# Nanobody variants against a rhodanese domain-containing protein

The target was a rhodanese domain-containing protein from Pseudomonadota.

Target sequence: MNDTIEISASSAIELVKLDLACLIDIRQPFELEAEGTIANAISLPLFQLKKSLGHALNEEEQELLDADLPDPHDVQHFLQLINGLHYTKERILICVCNSGRRSLPATQLFRELGYQRVFSLRGGYRALT

Starting nanobody, numbered sequentially rather than by an antibody scheme: QVQLQESGGGLVQAGGSLRLSCAASERLDSNWLMGWYRQAPGKEREFVATIWYDGQAEFADSVKGRFTISRDNAKNTVYLQMNSLKPEDTAVYYCAAINLEQEEGGAYWGQGTQVTVSS

Predicted structure:
């Protein structure tokens, strides 16, 4: 049984190269606009995901969401894609934010939803670059 | 440093079977994903199978139904049972181990064992 919640950048890079893992970019739209997207990652912004699942946002998260760019993401569509990758194609899921801080609770959320083999990228997007 | 040693390769006729073994030099706990890759001459290394500590396994489509993988955690050894072998399975087979928490390095690789399937 694997109790680990974080994965190192070097291991994550290798798993993606070996086609064993899929990156889930949980950054918000304003971060994607400012810094660009991650090639071949599935974009599923965390605050939109939490809201669609009925989870509360704290004041800071709600203010960031309210001030953000219009978000065309269809959360249910992207969850269906993630389900296909994870359950049908048996991919490991790796949650990524900029620094690794938000991807920890995002990983816990996915695990609470029943996803297995979900990890948080230690050091976030910056560890990939 | 983990060292991996493969054994069990050889020459076999089409339709035959082989069992590969990969022994690790130290205990590999649940943070380690183990697996097999192969490389034919002039081709890229390709995924064959992986196995988690709890025994959950994944396979490349090209080997599903013909290959099985198992793990003996007490012996730090992974086995690849290859049945119904085809000439297309001819390759050097590499054992791999990936630590999910390690800060440096990616996969650890064995030196490989040759599998040759004659028609």
């Amino acid at each position: 049984m694997n109790d680990t919640i974080e994965i190192s950048a070097s291991s994550a890079i290798e798993l993606v190269k070996l086609d064993l893992a899929c990156l889930i970019d949980i950054r918000q739209p304003f971060e994607l606009e400012a810094e660009g997207t991650i090639a071949n990652a599935i974009s599923l912004p965390l605050f939109q995901l939490k809201k669609s699942l009925g989870h509360a946002l704290n004041e800071e998260e709600q203010e960031l969401l309210d001030a953000d760019l219009p978000d065309p993401h269809d959360v249910q569509h992207f969850l269906q894609l993630i389900n296909g990758l994870h359950y049908t194609k048996e991919r490991i899921l790796i949650c990524v934010c900029n620094s690794g801080r938000r991807s920890l609770p995002a990983t816990q959320l996915f695990r609470e939803l029943g996803y297995q083999r979900v990890f948080s990228l230690r050091g976030g997007y910056r560890a990939l670059t | 440093q983990v060292q991996l040693q493969e054994s069990g390769g050889g020459l076999v006729q089409a339709g035959g079977s082989l069992r590969l073994s990969c022994a690790a030099s130290e205990r590999l706990d649940s943070n380690w994903l183990m697996g097999w890759y192969r490389q034919a001459p002039g081709k890229e290394r390709e995924f064959v199978a992986t196995i988690w500590y709890d025994g959950q396994a994944e396979f490349a489509d090209s080997v599903k139904g013909r290959f099985t993988i198992s793990r003996d955690n007490a012996k730090n050894t992974v086995y690849l049972q290859m049945n119904s072998l085809k000439p297309e399975d001819t390759a050097v087979y590499y054992c791999a181990a990936i630590n999910l928490e390690q800060e440096e390095g990616g996969a650890y690789w064995g030196q490989g064992t040759q599998v040759t399937v004659s028609s």

All structures and binding outcomes here were computed, not measured.

## 1. Positions 101 and 103

In silico, E to L at position 101 with E to D at position 103 raised affinity over the starting design. In CDR3, L101 still lay against target T4, losing a hydrogen bond there but gaining a backbone one to target R122. D103 kept the salt bridge to target R122, and binder W52 gained contact with target M1. Neither edit was tested alone, and this mutant became the incumbent.

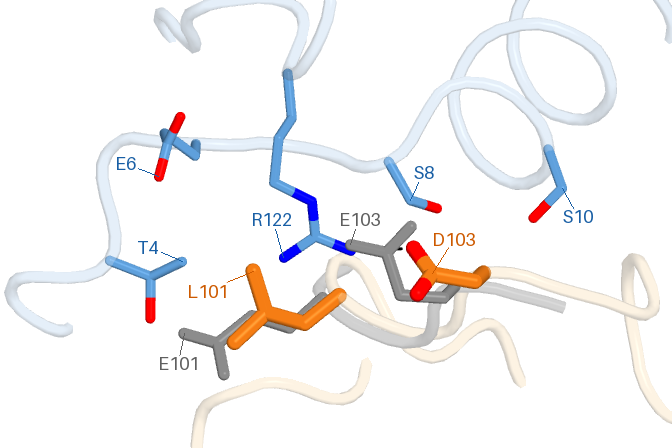
E to L at position 101 and E to D at position 103 near target T4, S10 and R122, with old side chains gray, new ones orange and target residues blue. These views use one predicted model apiece and draw its polar contacts as dashes; only those that persist from model to model count as bonds in the text.

## 2. Positions 33 and 59

In the mutant with L to F at position 33 and F to L at position 59, the predicted interaction was greatly weakened. No reliable binding mode emerged. Binder L33 had only grazed target L15 and I92, and binder F59 had made no stable contact, so the old contacts did not explain the loss.

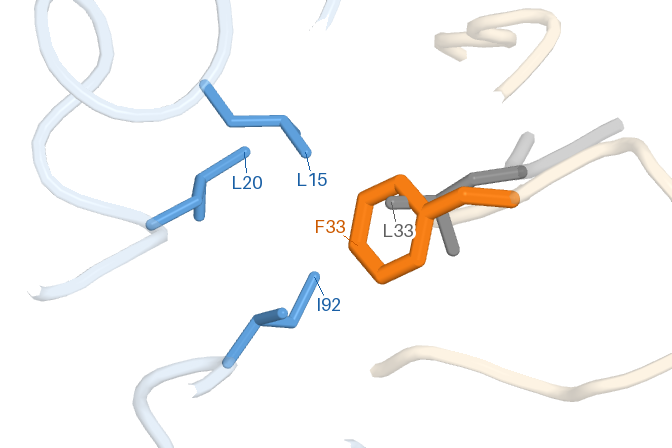
L to F at position 33, with target L15, L20 and I92.

## 3. Position 103

Changing D to G at position 103 rendered the modelled binder far less sticky toward the target. It could no longer be placed with confidence. Glycine removed the carboxylate that had paired with target R122, and may also have loosened the loop.

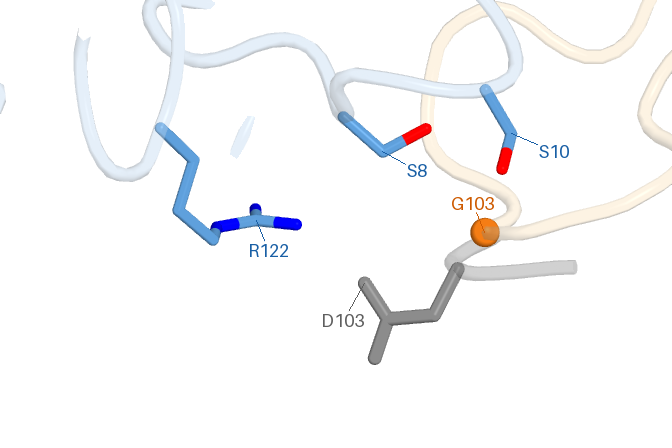
D to G at position 103, with target S8, S10 and R122.

## 4. Positions 56 and 103

Predicted binding with Q to L at position 56 and D to S at position 103 worsened. Binder L56 stayed against target R117 but lost the hydrogen bond to target Q116. Binder S103 lost both the salt bridge to target R122 and the backbone hydrogen bond to target S10. Either edit could have been responsible.

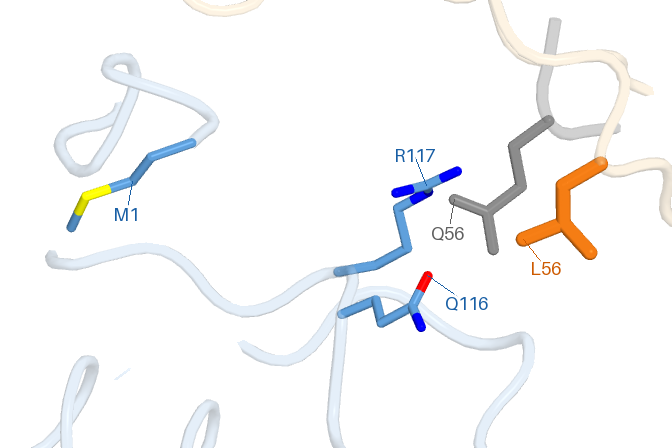
Q to L at position 56, with target M1, Q116 and R117.

## 5. Positions 30 and 33

Against the incumbent, S to Q at position 30 with L to F at position 33 was predicted to bind worse. In CDR1, Q30 brushed target T4, where serine had brushed target N2. Binder F33 reached target L15 and L20, but binder T50 lost its contact with that L20, and binder E58 came near the like-charged target E90. The larger ring may have shifted its neighbors unfavorably.

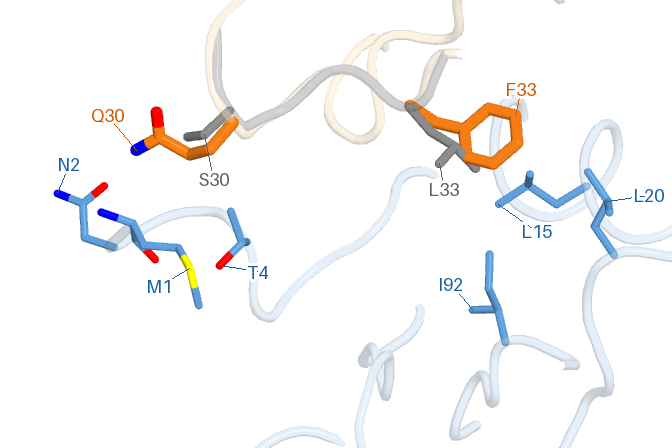
L to F at position 33 and S to Q at position 30, with target N2, T4, L15 and L20.

## 6. Positions 99 and 100

After N to I at position 99 and L to S at position 100, computed binding deteriorated sharply. No dependable complex was obtained. Binder N99 had made a backbone hydrogen bond to target S11, while binder L100 had nestled against target I7 and F119. A small, polar serine probably suited that hydrophobic patch poorly, though the edits were not separated.

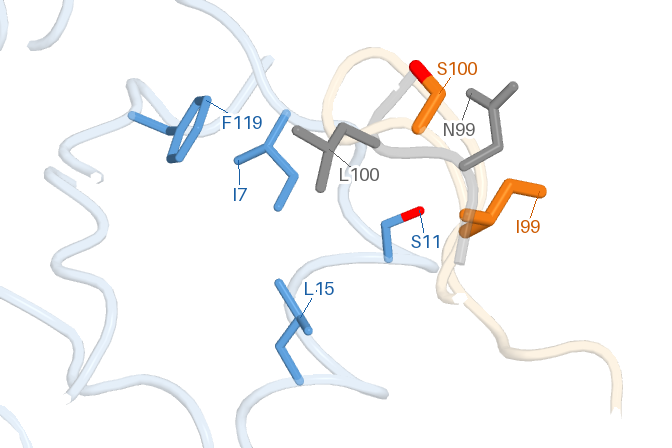
L to S at position 100 and N to I at position 99, laid onto the incumbent's pose, with target I7, S11, L15 and F119.

## 7. Position 100

In silico, L to Q at position 100 greatly lowered affinity. This edit alone left the binder without a credible placement. Glutamine was close to leucine in size, suggesting that target I7 and F119 needed a nonpolar partner, which perhaps also steadied the backbone pairing with target S8.

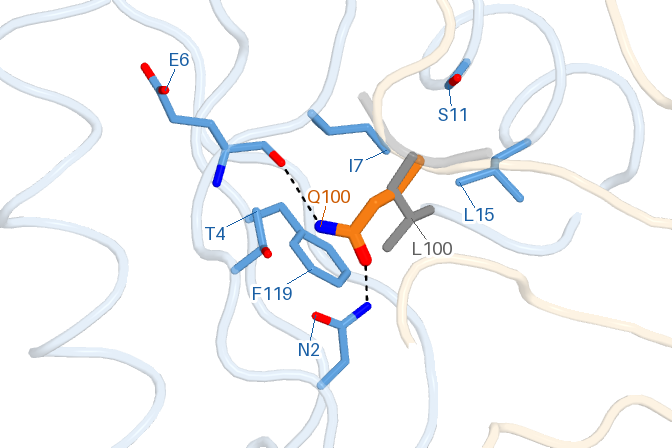
L to Q at position 100, with target residues including I7, S11, L15 and F119.

## 8. Position 105

In the mutant with G to S at position 105, the modelled interaction was weakened. The backbone hydrogen bond to target S10 survived, although binder W52 lost contact with target M1. The local contacts offered no explanation; the loop may have needed glycine's conformational freedom.

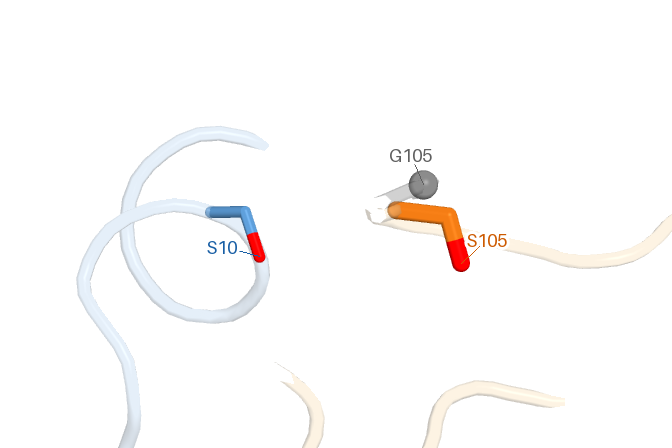
G to S at position 105, with target S10.

## 9. Position 104

Changing E to P at position 104 was predicted to make the binder less sticky. Both residues only skimmed target S10, but neighboring binder Q102 and D103 lost their backbone hydrogen bonds to it. Proline's ring probably constrained CDR3 to a shape that fitted this helical residue less well.

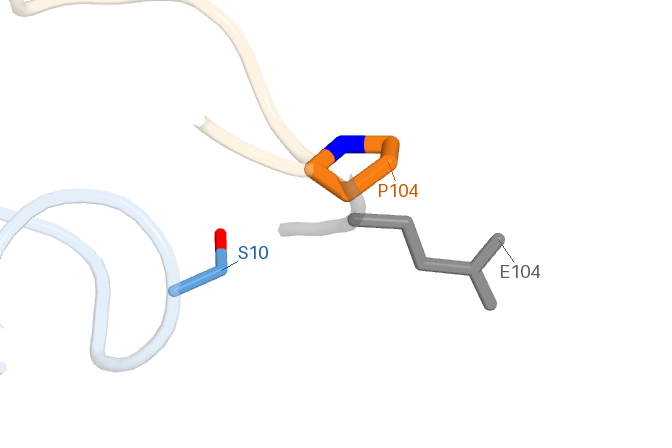
E to P at position 104, with target S10.

## 10. Positions 56 and 102

Predicted binding with Q to D at position 56 and Q to R at position 102 held about level. Binder D56 traded a hydrogen bond to target Q116 for a salt bridge to target R117, and binder R102 kept the backbone bonds to target S8 and S10. Lost packing against target M1 and T4, and binder E58 nearing target E90, may have offset any gain. The incumbent stayed.

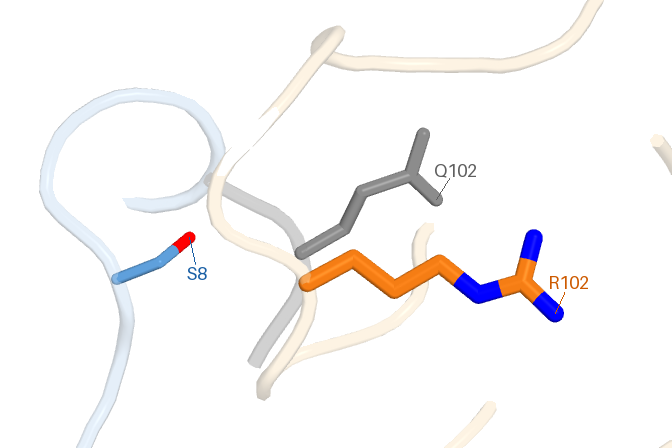
Q to R at position 102, with target S8.

## 11. Positions 33 and 100

Compared with the incumbent, L to A at position 33 with L to V at position 100 gave far worse computed binding. The complex could not be modelled reliably. Both side chains stayed nonpolar but shrank, so valine may have fallen short of target I7 and F119, or alanine may have left a gap.

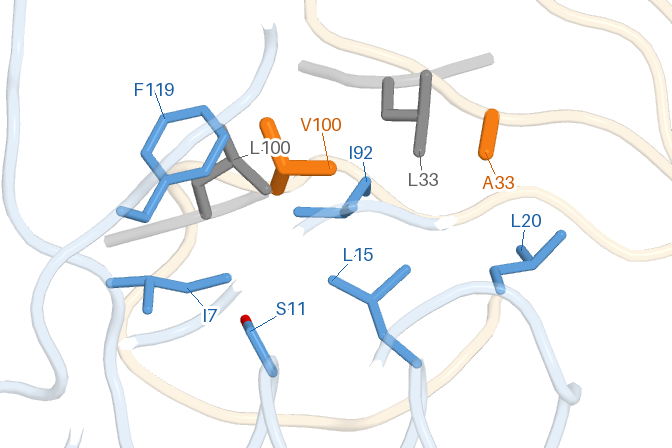
L to V at position 100 and L to A at position 33, with target I7, L15, I92 and F119.

## 12. Position 103

After D to Y at position 103, predicted binding deteriorated severely. No convincing bound arrangement was found. Tyrosine, like glycine, offered no negative charge to target R122, and its bulk may have been hard to accommodate.

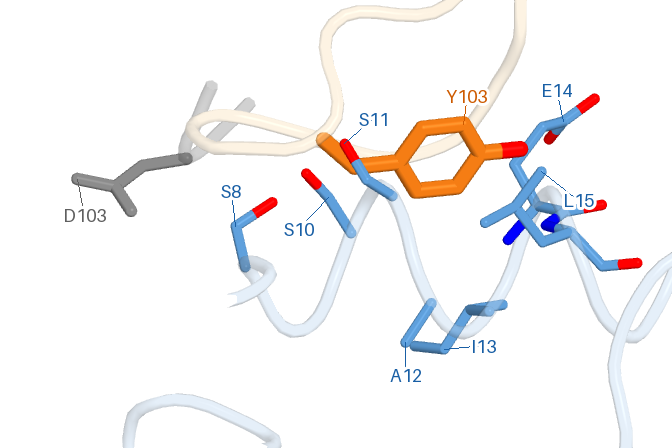
D to Y at position 103, laid onto the incumbent's pose, with target S8 and S10 through L15.

## 13. Position 101

In silico, L to T at position 101 raised affinity. Threonine kept the backbone hydrogen bond to target R122 but no longer rested on target T4, and binder W52 left target M1. These contacts did not explain the gain; a small, polar, branched residue may have suited the loop better. This mutant became the incumbent.

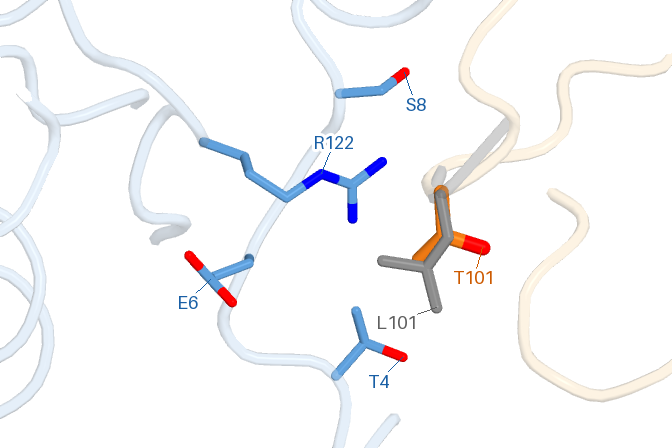
L to T at position 101, with target T4, E6, S8 and R122.

## 14. Positions 52 and 58

In the mutant with W to L at position 52 and E to Q at position 58, the predicted interaction was strengthened. In CDR2, L52 kept contact with target R117 and F119 but not I92. Binder Q58 settled against target E90, where glutamate had made no lasting contact, plausibly because the amide avoided charge repulsion.

Binder D54 exchanged its salt bridge to target R117 for a hydrogen bond to the backbone of target N2, and binder S30 gained a backbone bond to target T4. Binder Q56 lost a hydrogen bond to target R117, and binder I98 left target L15. Neither edit could be credited alone, and both were carried forward.

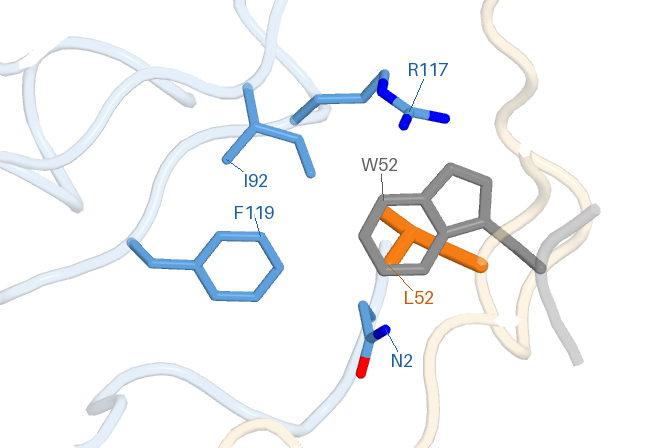
W to L at position 52, with target N2, I92, R117 and F119.

## 15. Positions 30 and 103

Together, S to K at position 30 and D to S at position 103 rendered the modelled binder less sticky. Lysine lost the hydrogen bonds to target T4 and only grazed the target's N-terminal stretch. Binder S103 gained a backbone bond to target S10 but gave up the salt bridge to target R122. Both losses could have mattered.

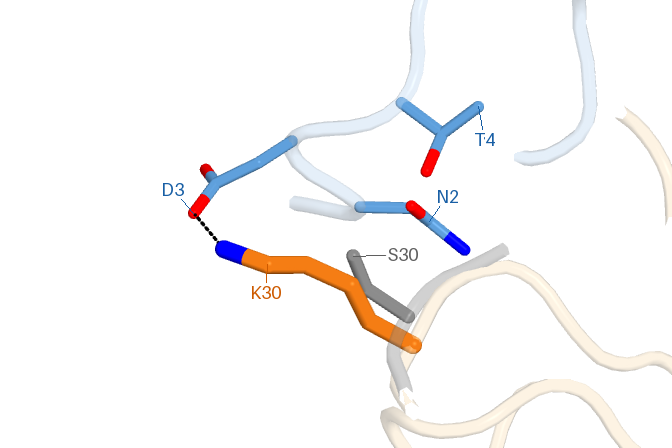
S to K at position 30, with target N2, D3 and T4.

## 16. Position 103

After D to E at position 103, computed binding remained comparable. Glutamate kept the salt bridge to target R122 and added a backbone bond to target S10. Charge apparently mattered more than length, hinting that the first mutant's gain came from position 101. The incumbent kept aspartate.

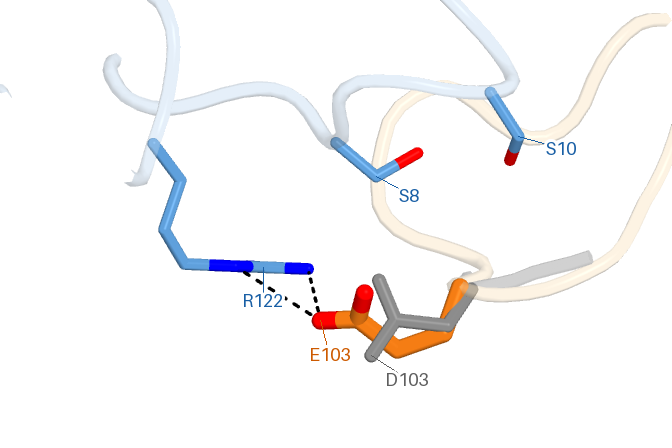
D to E at position 103, with target S8, S10 and R122.

## What the predictions favored

Mutant 14 was best overall, carrying L52, Q58, T101 and D103. It was predicted to bind far better than the start, with moderate confidence in its interface.

Final sequence: QVQLQESGGGLVQAGGSLRLSCAASERLDSNWLMGWYRQAPGKEREFVATILYDGQAQFADSVKGRFTISRDNAKNTVYLQMNSLKPEDTAVYYCAAINLTQDEGGAYWGQGTQVTVSS

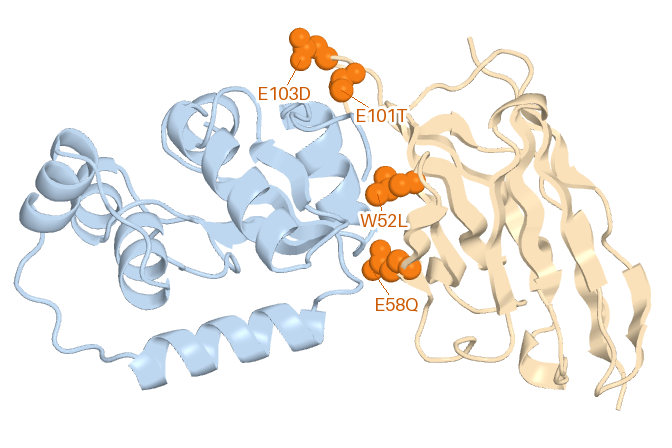
The final complex, with the target pale blue, the binder pale orange and side chains that differ from the start as orange spheres.

The predictions most clearly favored two CDR3 anchors: leucine at position 100 against target I7 and F119, and either acidic residue at 103 facing target R122. Around them, the binder's backbone hydrogen-bonded to target S8, S10 and S11. Threonine was preferred at 101 and glycine at 105.

In CDR2, the favored combination was leucine at 52 with neutral glutamine at 58 beside target E90. The best design also retained binder S30, bonded to target T4, and binder L33, against target I92. Binder Y37, F47, T50 and W109 covered target L18 and L20 but were never varied.

The predictions argued against a polar residue at 100, an uncharged one at 103, proline at 104 and serine at 105. Larger residues at 30, resizing 33 and valine at 100 also fared poorly, though only paired edits tested them.